# Interface variants of a minibinder against SsrA-binding protein

The site on SsrA-binding protein posed a mixed chemical problem: exposed leucines and valines lay among backbone polar groups, bordered by lysines and arginines. A binder had to cover the nonpolar surface without stranding the polar groups away from water. The starting design, a 63-residue minibinder, met this site with its third and fourth helices.

Target sequence: MLNLVKDKYMPVLADNKKAYYNYQILEEFEAGLVLSGPEVKAAKLGHINLHGSFVSISPEGAVIKNMHISPYLKAKIAQINYEPAKTRQLLLNKQEIDHLIGKNQEKGLTIVPLSVYTTRRLVKVKIALVKGKKEFDKRQTIKKRDTNREIARKLKNRF

Starting binder sequence: MKEILEEVLALSDEEAEEALERYIFEYGMKDEEYFNTLGFFLDALQKGEDYRNYIRQYLVQYQ

Computed backbone of the complex, before any changes:
Amino acid sequence: MLNLVKDKYMPVLADNKKAYYNYQILEEFEAGLVLSGPEVKAAKLGHINLHGSFVSISPEGAVIKNMHISPYLKAKIAQINYEPAKTRQLLLNKQEIDHLIGKNQEKGLTIVPLSVYTTRRLVKVKIALVKGKKEFDKRQTIKKRDTNREIARKLKNRF
Amino acid sequence: MKEILEEVLALSDEEAEEALERYIFEYGMKDEEYFNTLGFFLDALQKGEDYRNYIRQYLVQYQ
């Protein structure tokens, strides 16, 4: 009865909810996330937005792009010229980097962040190799759009 | 941060662990960047991962 509470008690700072609906998750990896002091503070407050973010990988390592971290309110001096969506370094082991470089060349595959969380008070990110949902997703989107239009028509008739 | 990490790369695993713990205590309690970054390397070392590779990645990409 209370098992769901124990399983859901995680120090998650941000979650990429749309990724789970838009993609098939093939492989997951834990990465270190390099942040400035004010960014760590803002991240631990949960002021992170993962929408539209993605991972770019090369032999030199991995970076996360379009991840938004809000300025930390109490770090006024450190916020001068701060860009909330700037590119940030990820840390992956060499085997993971080499694996992901190879997979990223395959058609239809991309790498996205799924969540940002803490482990032993360290900020980390779970990233995933994903594949887009094609024909099934298109059908579900069309059905949902038609249903919403029908609901709007019924609400209008109620007046 | 660069000088600290270059020192760590020159040390044995045991010496590197002690140095990382010392620098986290000295700098990481006052600066979340030091705590988060050095803490990641120490955690990797304690797990038996290639923490030196992580440090080299950090130093190459911009630091």
């Amino acid at each position: 009865m209370l098992n769901l509470v124990k399983d859901k008690y995680m120090p998650v700072l941000a979650d990429n909810k749309k990724a789970y609906y838009n993609y098939q998750i093939l492989e997951e990896f834990e990465a270190g996330l390099v942040l400035s002091g004010p960014e760590v503070k803002a991240a631990k407050l949960g002021h992170i937005n993962l929408h539209g973010s993605f991972v770019s990988i090369s032999p030199e390592g991995a970076v996360i792009k379009n991840m938004h971290i809000s300025p930390y309110l109490k770090a006024k001096i450190a916020q001068i010229n701060y860009e909330p969506a700037k590119t940030r370094q990820l840390l992956l082991n060499k085997q993971e980097i080499d694996h992901l470089i190879g997979k990223n060349q395959e058609k239809g595959l991309t790498i996205v962040p799924l969540s940002v969380y803490t482990t032993r008070r360290l900020v980390k990110v779970k990233i995933a190799l994903v594949k887009g949902k094609k024909e099934f997703d298109k059908r579900q989107t069309i059905k949902k759009r038609d249903t919403n239009r029908e609901i709007a028509r019924k609400l209008k008739n109620r007046f | 941060m660069k000088e600290i990490l270059e020192e760590v790369l020159a040390l044995s695993d045991e010496e590197a662990e002690e140095a990382l713990e010392r620098y986290i205590f000295e700098y990481g309690m006052k600066d979340e960047e030091y705590f988060n970054t050095l803490g990641f390397f120490l955690d990797a070392l304690q797990k038996g991962e290639d923490y030196r590779n992580y440090i080299r990645q950090y130093l190459v990409q911009y630091q």

All structures and outcomes described here were computed, and none was measured experimentally. Each mutant was built on and compared with the incumbent, the best design up to that point. Edits always refer to binder residues.

## Y54A and Q63L

Y54A with Q63L was predicted to weaken binding greatly. On helix 4, Y54 had covered target L91, L92 and N93, whereas the terminal Q63 only grazed target Q89. The mutant could not be placed reliably. Loss of the ring was the likelier cause, although neither edit was tested alone.

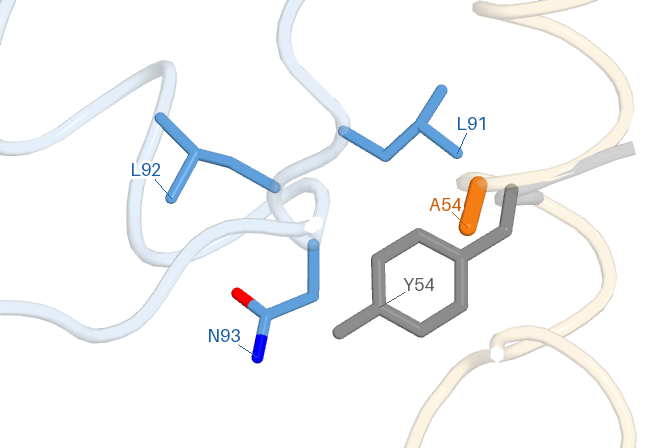
Y54A near target L91, L92 and N93, with the old side chain gray, the new one orange and target residues blue. The close-ups each come from a single predicted structure, whose polar contacts are dashed; the text goes by what most predictions agree on, which may be fewer bonds.

## F40L

The F40L mutant ranked worse than the incumbent. On helix 3, leucine kept phenylalanine's contacts with target G32, L91 and K124, and both it and binder D43 gained packing against target L122. These contacts did not explain the decline.

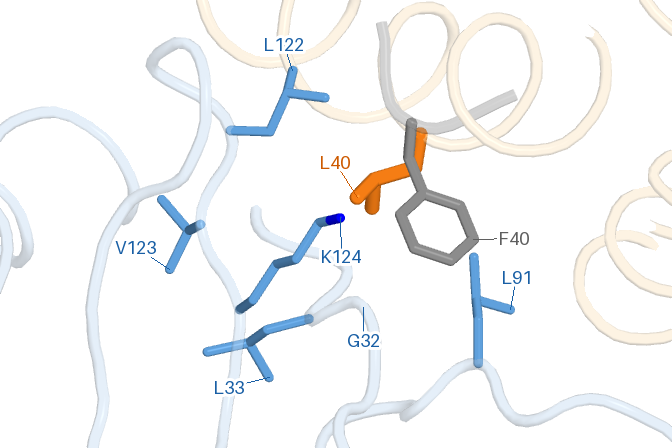
F40L among target G32, L91, L122 and K124.

## N36F, G39D and Y58I

Together, N36F, G39D and Y58I were expected to reduce affinity sharply. N36 had hydrogen-bonded to the backbone of target L33 and V123, which a phenyl ring cannot do. G39 had brushed target L122, and Y58 had rested on target V34. No dependable complex emerged to help separate the effects.

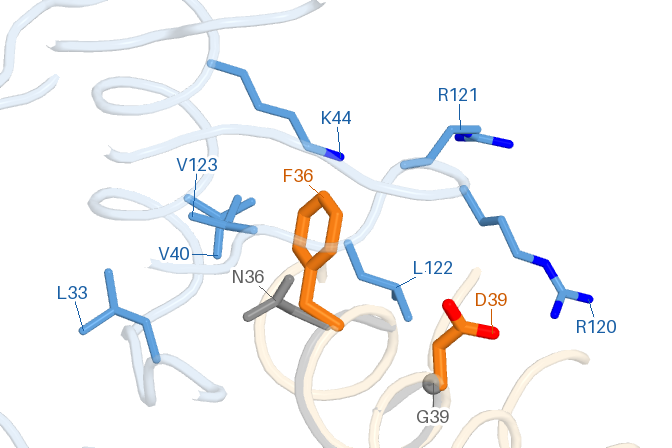
N36F and G39D, overlaid on the incumbent's pose, near target L33, L122 and V123.

## E33V, G39Y and F40Y

A mutant carrying E33V, G39Y and F40Y was predicted to bind far more weakly, and its orientation was uncertain. E33 had lain against target S36. Tyrosines at 39 and 40 may have crowded helix 3 where it approached target L122 and G32.

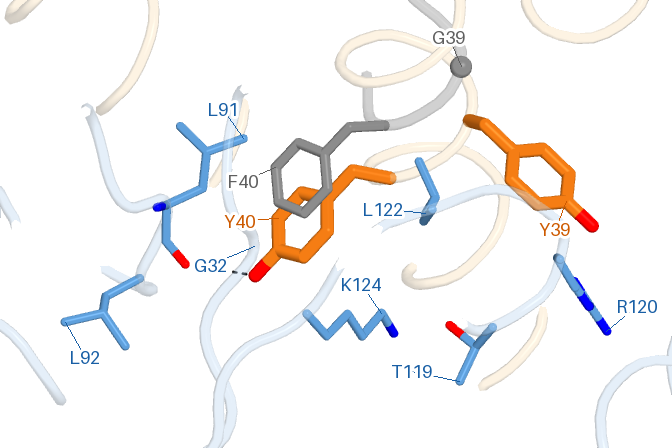
F40Y and G39Y beside target G32, L91, L122 and K124.

## F41I and Y54W

Pairing F41I with Y54W gave a much worse ranking and no convincing binding mode. Both original rings had leaned on target L91, from different helices. Shrinking one while enlarging the other plausibly spoiled their shared fit around that leucine.

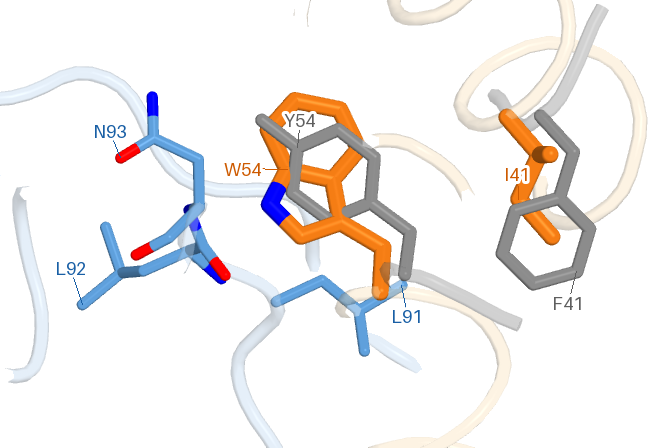
Y54W and F41I with target L91, L92 and N93.

## G39F, Q57I and Q61R

G39F, Q57I and Q61R were jointly predicted to weaken binding severely. Q57 had hydrogen-bonded to the backbone of target L92 and, through its own backbone, to target Q89. Q61 had bonded to the backbone of target E60. Isoleucine lacks a polar side chain, and phenylalanine added bulk near target L122, but without a trustworthy structure the cause stayed open.

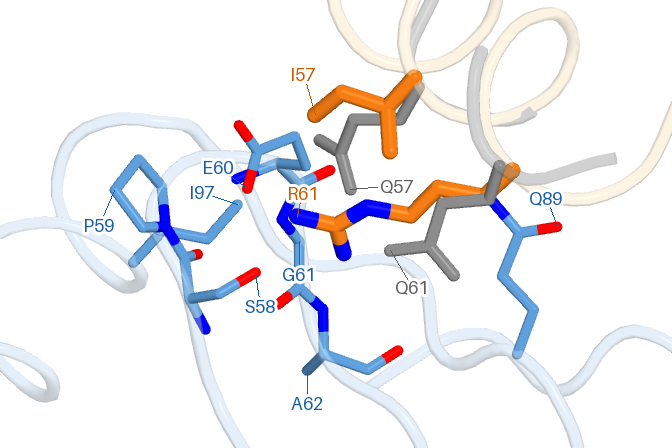
Q57I and Q61R, superimposed on the incumbent's pose, near target E60, Q89 and I97.

## E32Q and Y62N

E32Q with Y62N was expected to enhance affinity, and this mutant became the incumbent. Q32 still lay against target G37, V40 and K41, while the salt bridge to target K44 became a hydrogen bond. In the binder's terminal loop, N62 hydrogen-bonded to target Q89, where tyrosine had made no lasting contact. Either edit could have supplied the gain.

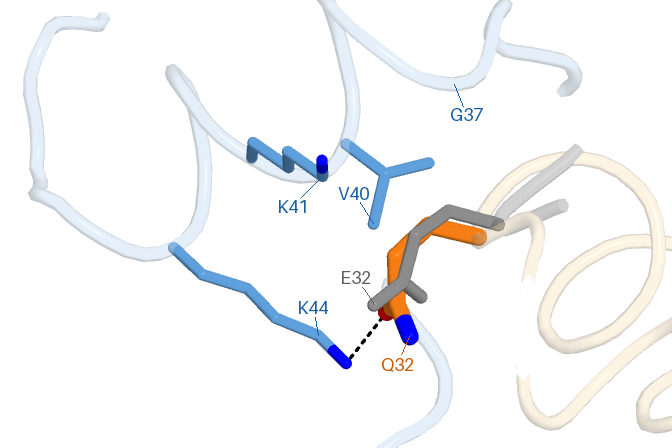
E32Q against target G37, V40, K41 and K44.

## E21M and Q61T

E21M and Q61T left predicted binding essentially unchanged and were not kept. Position 21, on helix 2, made no persistent target contact as either residue. T61 preserved the packing on target Q89 and added a hydrogen bond to it, without evident net benefit.

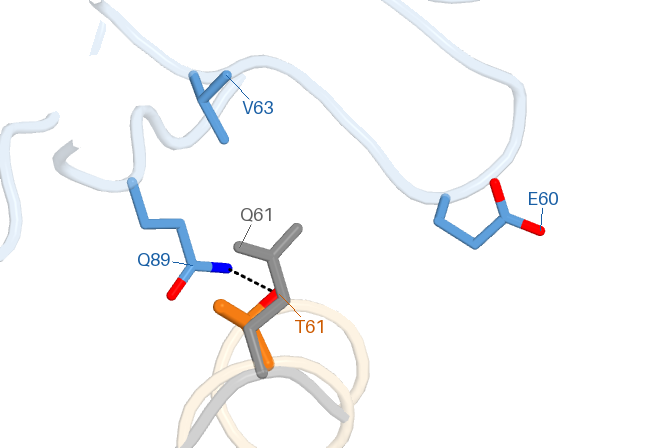
Q61T near target E60, V63 and Q89.

## Q32W and Q46T

With Q32W and Q46T, the design ranked far worse. Tryptophan still met target G37, V40 and K41 but lost the hydrogen bond to target K44. Binder position 46 had no stable partner before or after, so a bulky ring beside the target's lysines was the more obvious suspect.

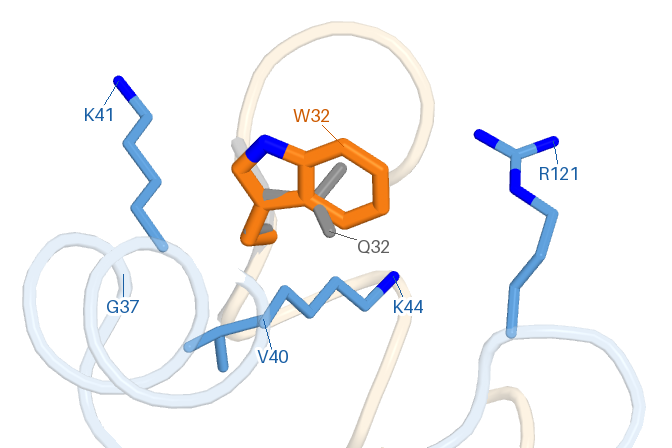
Q32W beside target G37, V40, K41, K44 and R121.

## N36F

N36F alone was predicted to weaken binding drastically, leaving no well-defined complex. Asparagine had packed against target V40 and V123 while bonding to the backbone of target L33 and V123. Phenylalanine probably both overfilled this space and left those backbone groups unpaired. This edit could have sufficed to explain the earlier triple mutant that contained it.

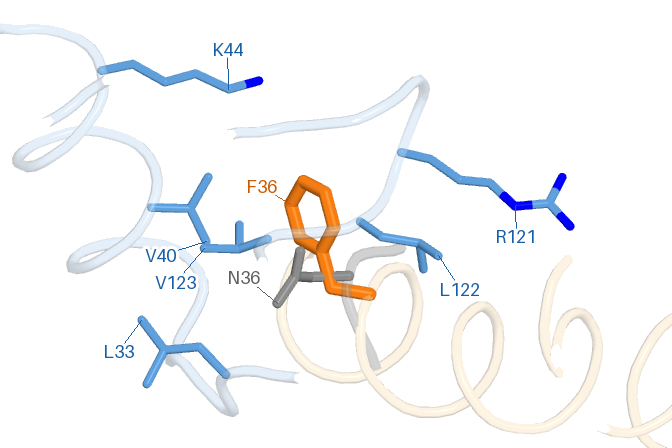
N36F among target L33, V40, L122 and V123.

## N53V

The N53V mutant was predicted to bind more weakly. N53 had only skimmed target L92 and K94, and valine retained just the latter contact. So marginal a change explained little, although a β-branched side chain may have suited helix 4 poorly.

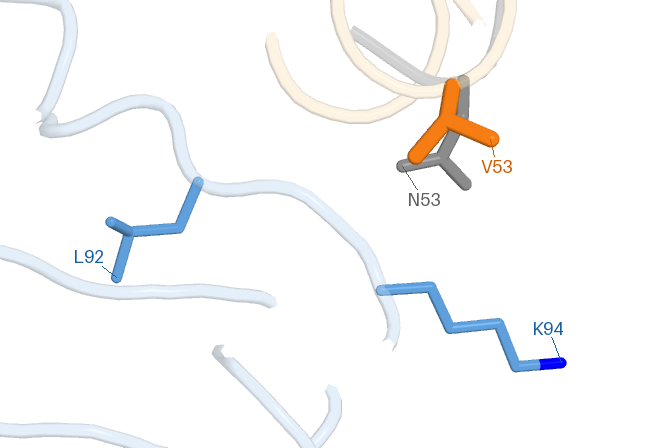
N53V near target L92 and K94.

## E33D, G39Y and D43E

Combining E33D, G39Y and D43E was expected to reduce affinity greatly, and the binder's placement became unreliable. Both acidic edits preserved charge but altered reach, at target S36 for E33 and at the salt bridges to target R120 and K124 for D43. Every mutant that replaced G39 had fared badly, hinting at limited room, though each carried other edits.

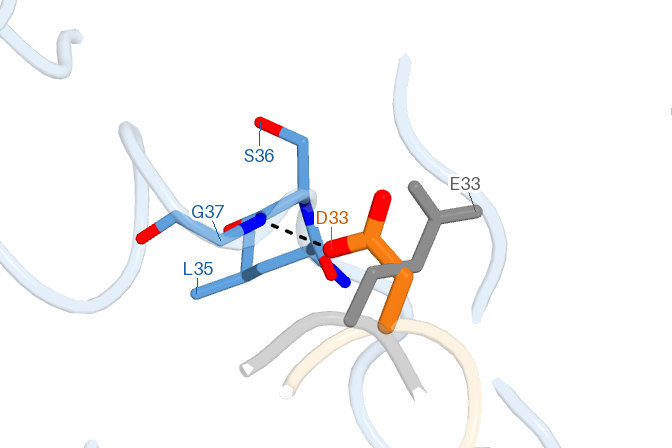
E33D alongside target L35, S36 and G37.

## E21P, F35Y and Y54M

The mutant with E21P, F35Y and Y54M ranked much worse. Y35 kept target R121 and L122 but lost target L2, M54 lost target L91, and binder N36 no longer packed against target V123. A new salt bridge from binder K47 to target E30 did not compensate. Proline may also have distorted helix 2.

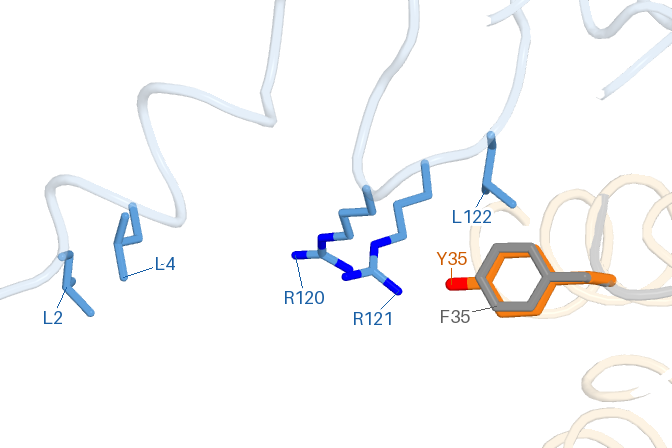
F35Y with target L2, R121 and L122.

## Q32D

Q32D was predicted to strengthen binding and was carried forward. Aspartate stayed against target G37 and V40, exchanging the hydrogen bond to target K44 for a salt bridge with target K41. A short acidic side chain appeared to match this basic helix better than the longer, neutral amide.

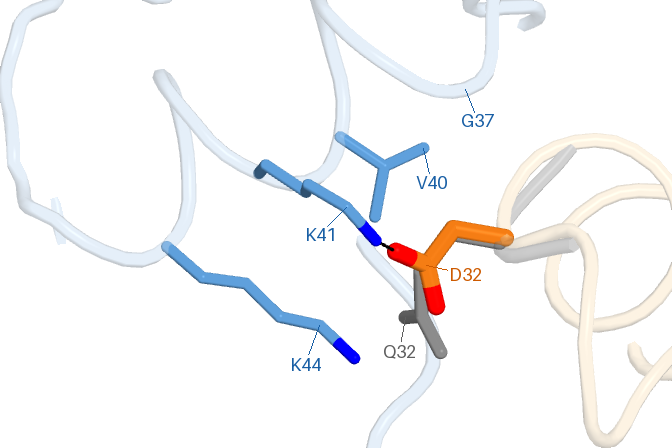
Q32D beside target G37, V40, K41 and K44.

## D32E and F40S

D32E with F40S was predicted to weaken binding markedly, with no credible bound arrangement. Glutamate had been accommodated at 32 in the starting design, so suspicion fell mainly on serine, which offered little to cover target G32, L91 and K124. Disturbing the bridge to target K41 may have added to the cost.

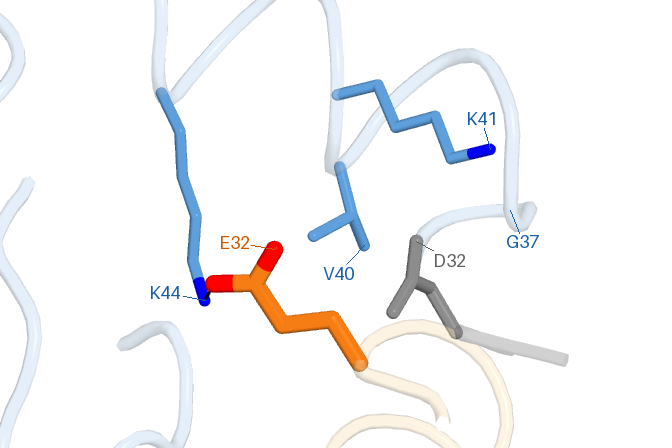
D32E near target G37, V40, K41 and K44.

## D32T and Q46F

Introducing D32T and Q46F was expected to reduce affinity steeply. Threonine hydrogen-bonded to the backbone of target G37 but gave up the salt bridge to target K41, while F46 lost glutamine's glancing contact with target R120. The missing charge may have mattered, but its effect could not be separated from that of the new ring.

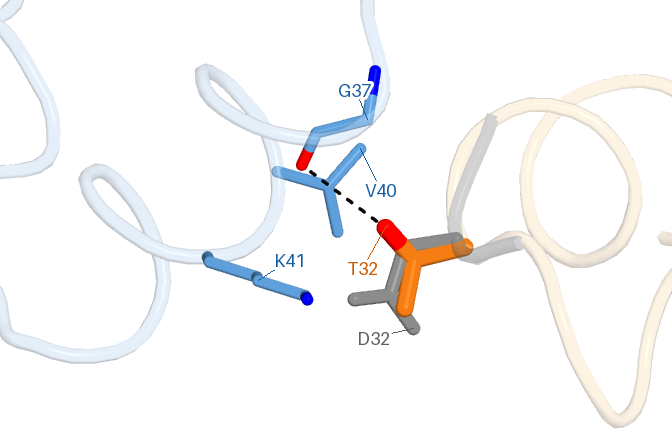
D32T against target G37, V40 and K41.

## F40L, Y54L and Q61F

The mutant bearing F40L, Y54L and Q61F was predicted to bind more tightly and became the incumbent. L40 added target L122 to its contacts, L54 held target L91 and L92 but released N93, and F61 extended from target Q89 onto V63. Binder K47 formed a salt bridge with target E30, and binder E49 met target N93. Because F40L alone had ranked worse in the starting design, the gain presumably depended on the accompanying edits or the changed background.

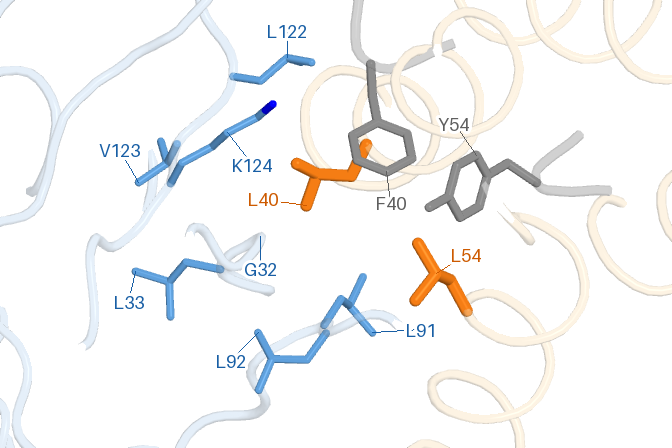
F40L and Y54L among target G32, L91, L92, L122 and K124.

## The final design and the preferences of the site

That last mutant was the best overall and ranked far better than the start, from which it differed by E32D, F40L, Y54L, Q61F and Y62N.

Final binder sequence: MKEILEEVLALSDEEAEEALERYIFEYGMKDDEYFNTLGLFLDALQKGEDYRNLIRQYLVFNQ

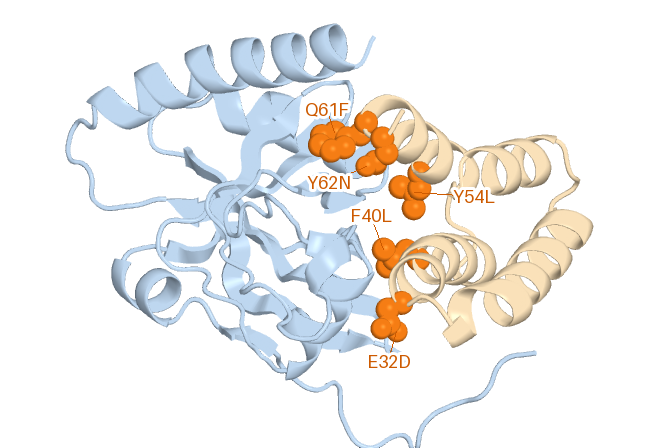
The final complex, with the target pale blue, the binder pale orange and side chains that differ from the start as orange spheres.

The predictions favored a nonpolar center with closely fitted polar groups around it. Single edits most directly supported asparagine at binder position 36, bonding to the target backbone, and aspartate at 32, facing target K41. Sizeable hydrophobic side chains at 40, 41 and 54 covered target L91, with leucines at 40 and 54 favored only in a combination that included F61. Binder F35 and Y58 extended the packing, D43 paired with target R120 and K124, and the amides of Q57 and N62 engaged target L92 and Q89, although none of these was tested alone.

The predictions argued against phenylalanine at 36 and valine at 53. Less certainly, because the edits came in groups, they also disfavored replacing binder G39, cutting 40 or 54 down to a small residue, placing tryptophan or threonine at 32, and putting proline in helix 2.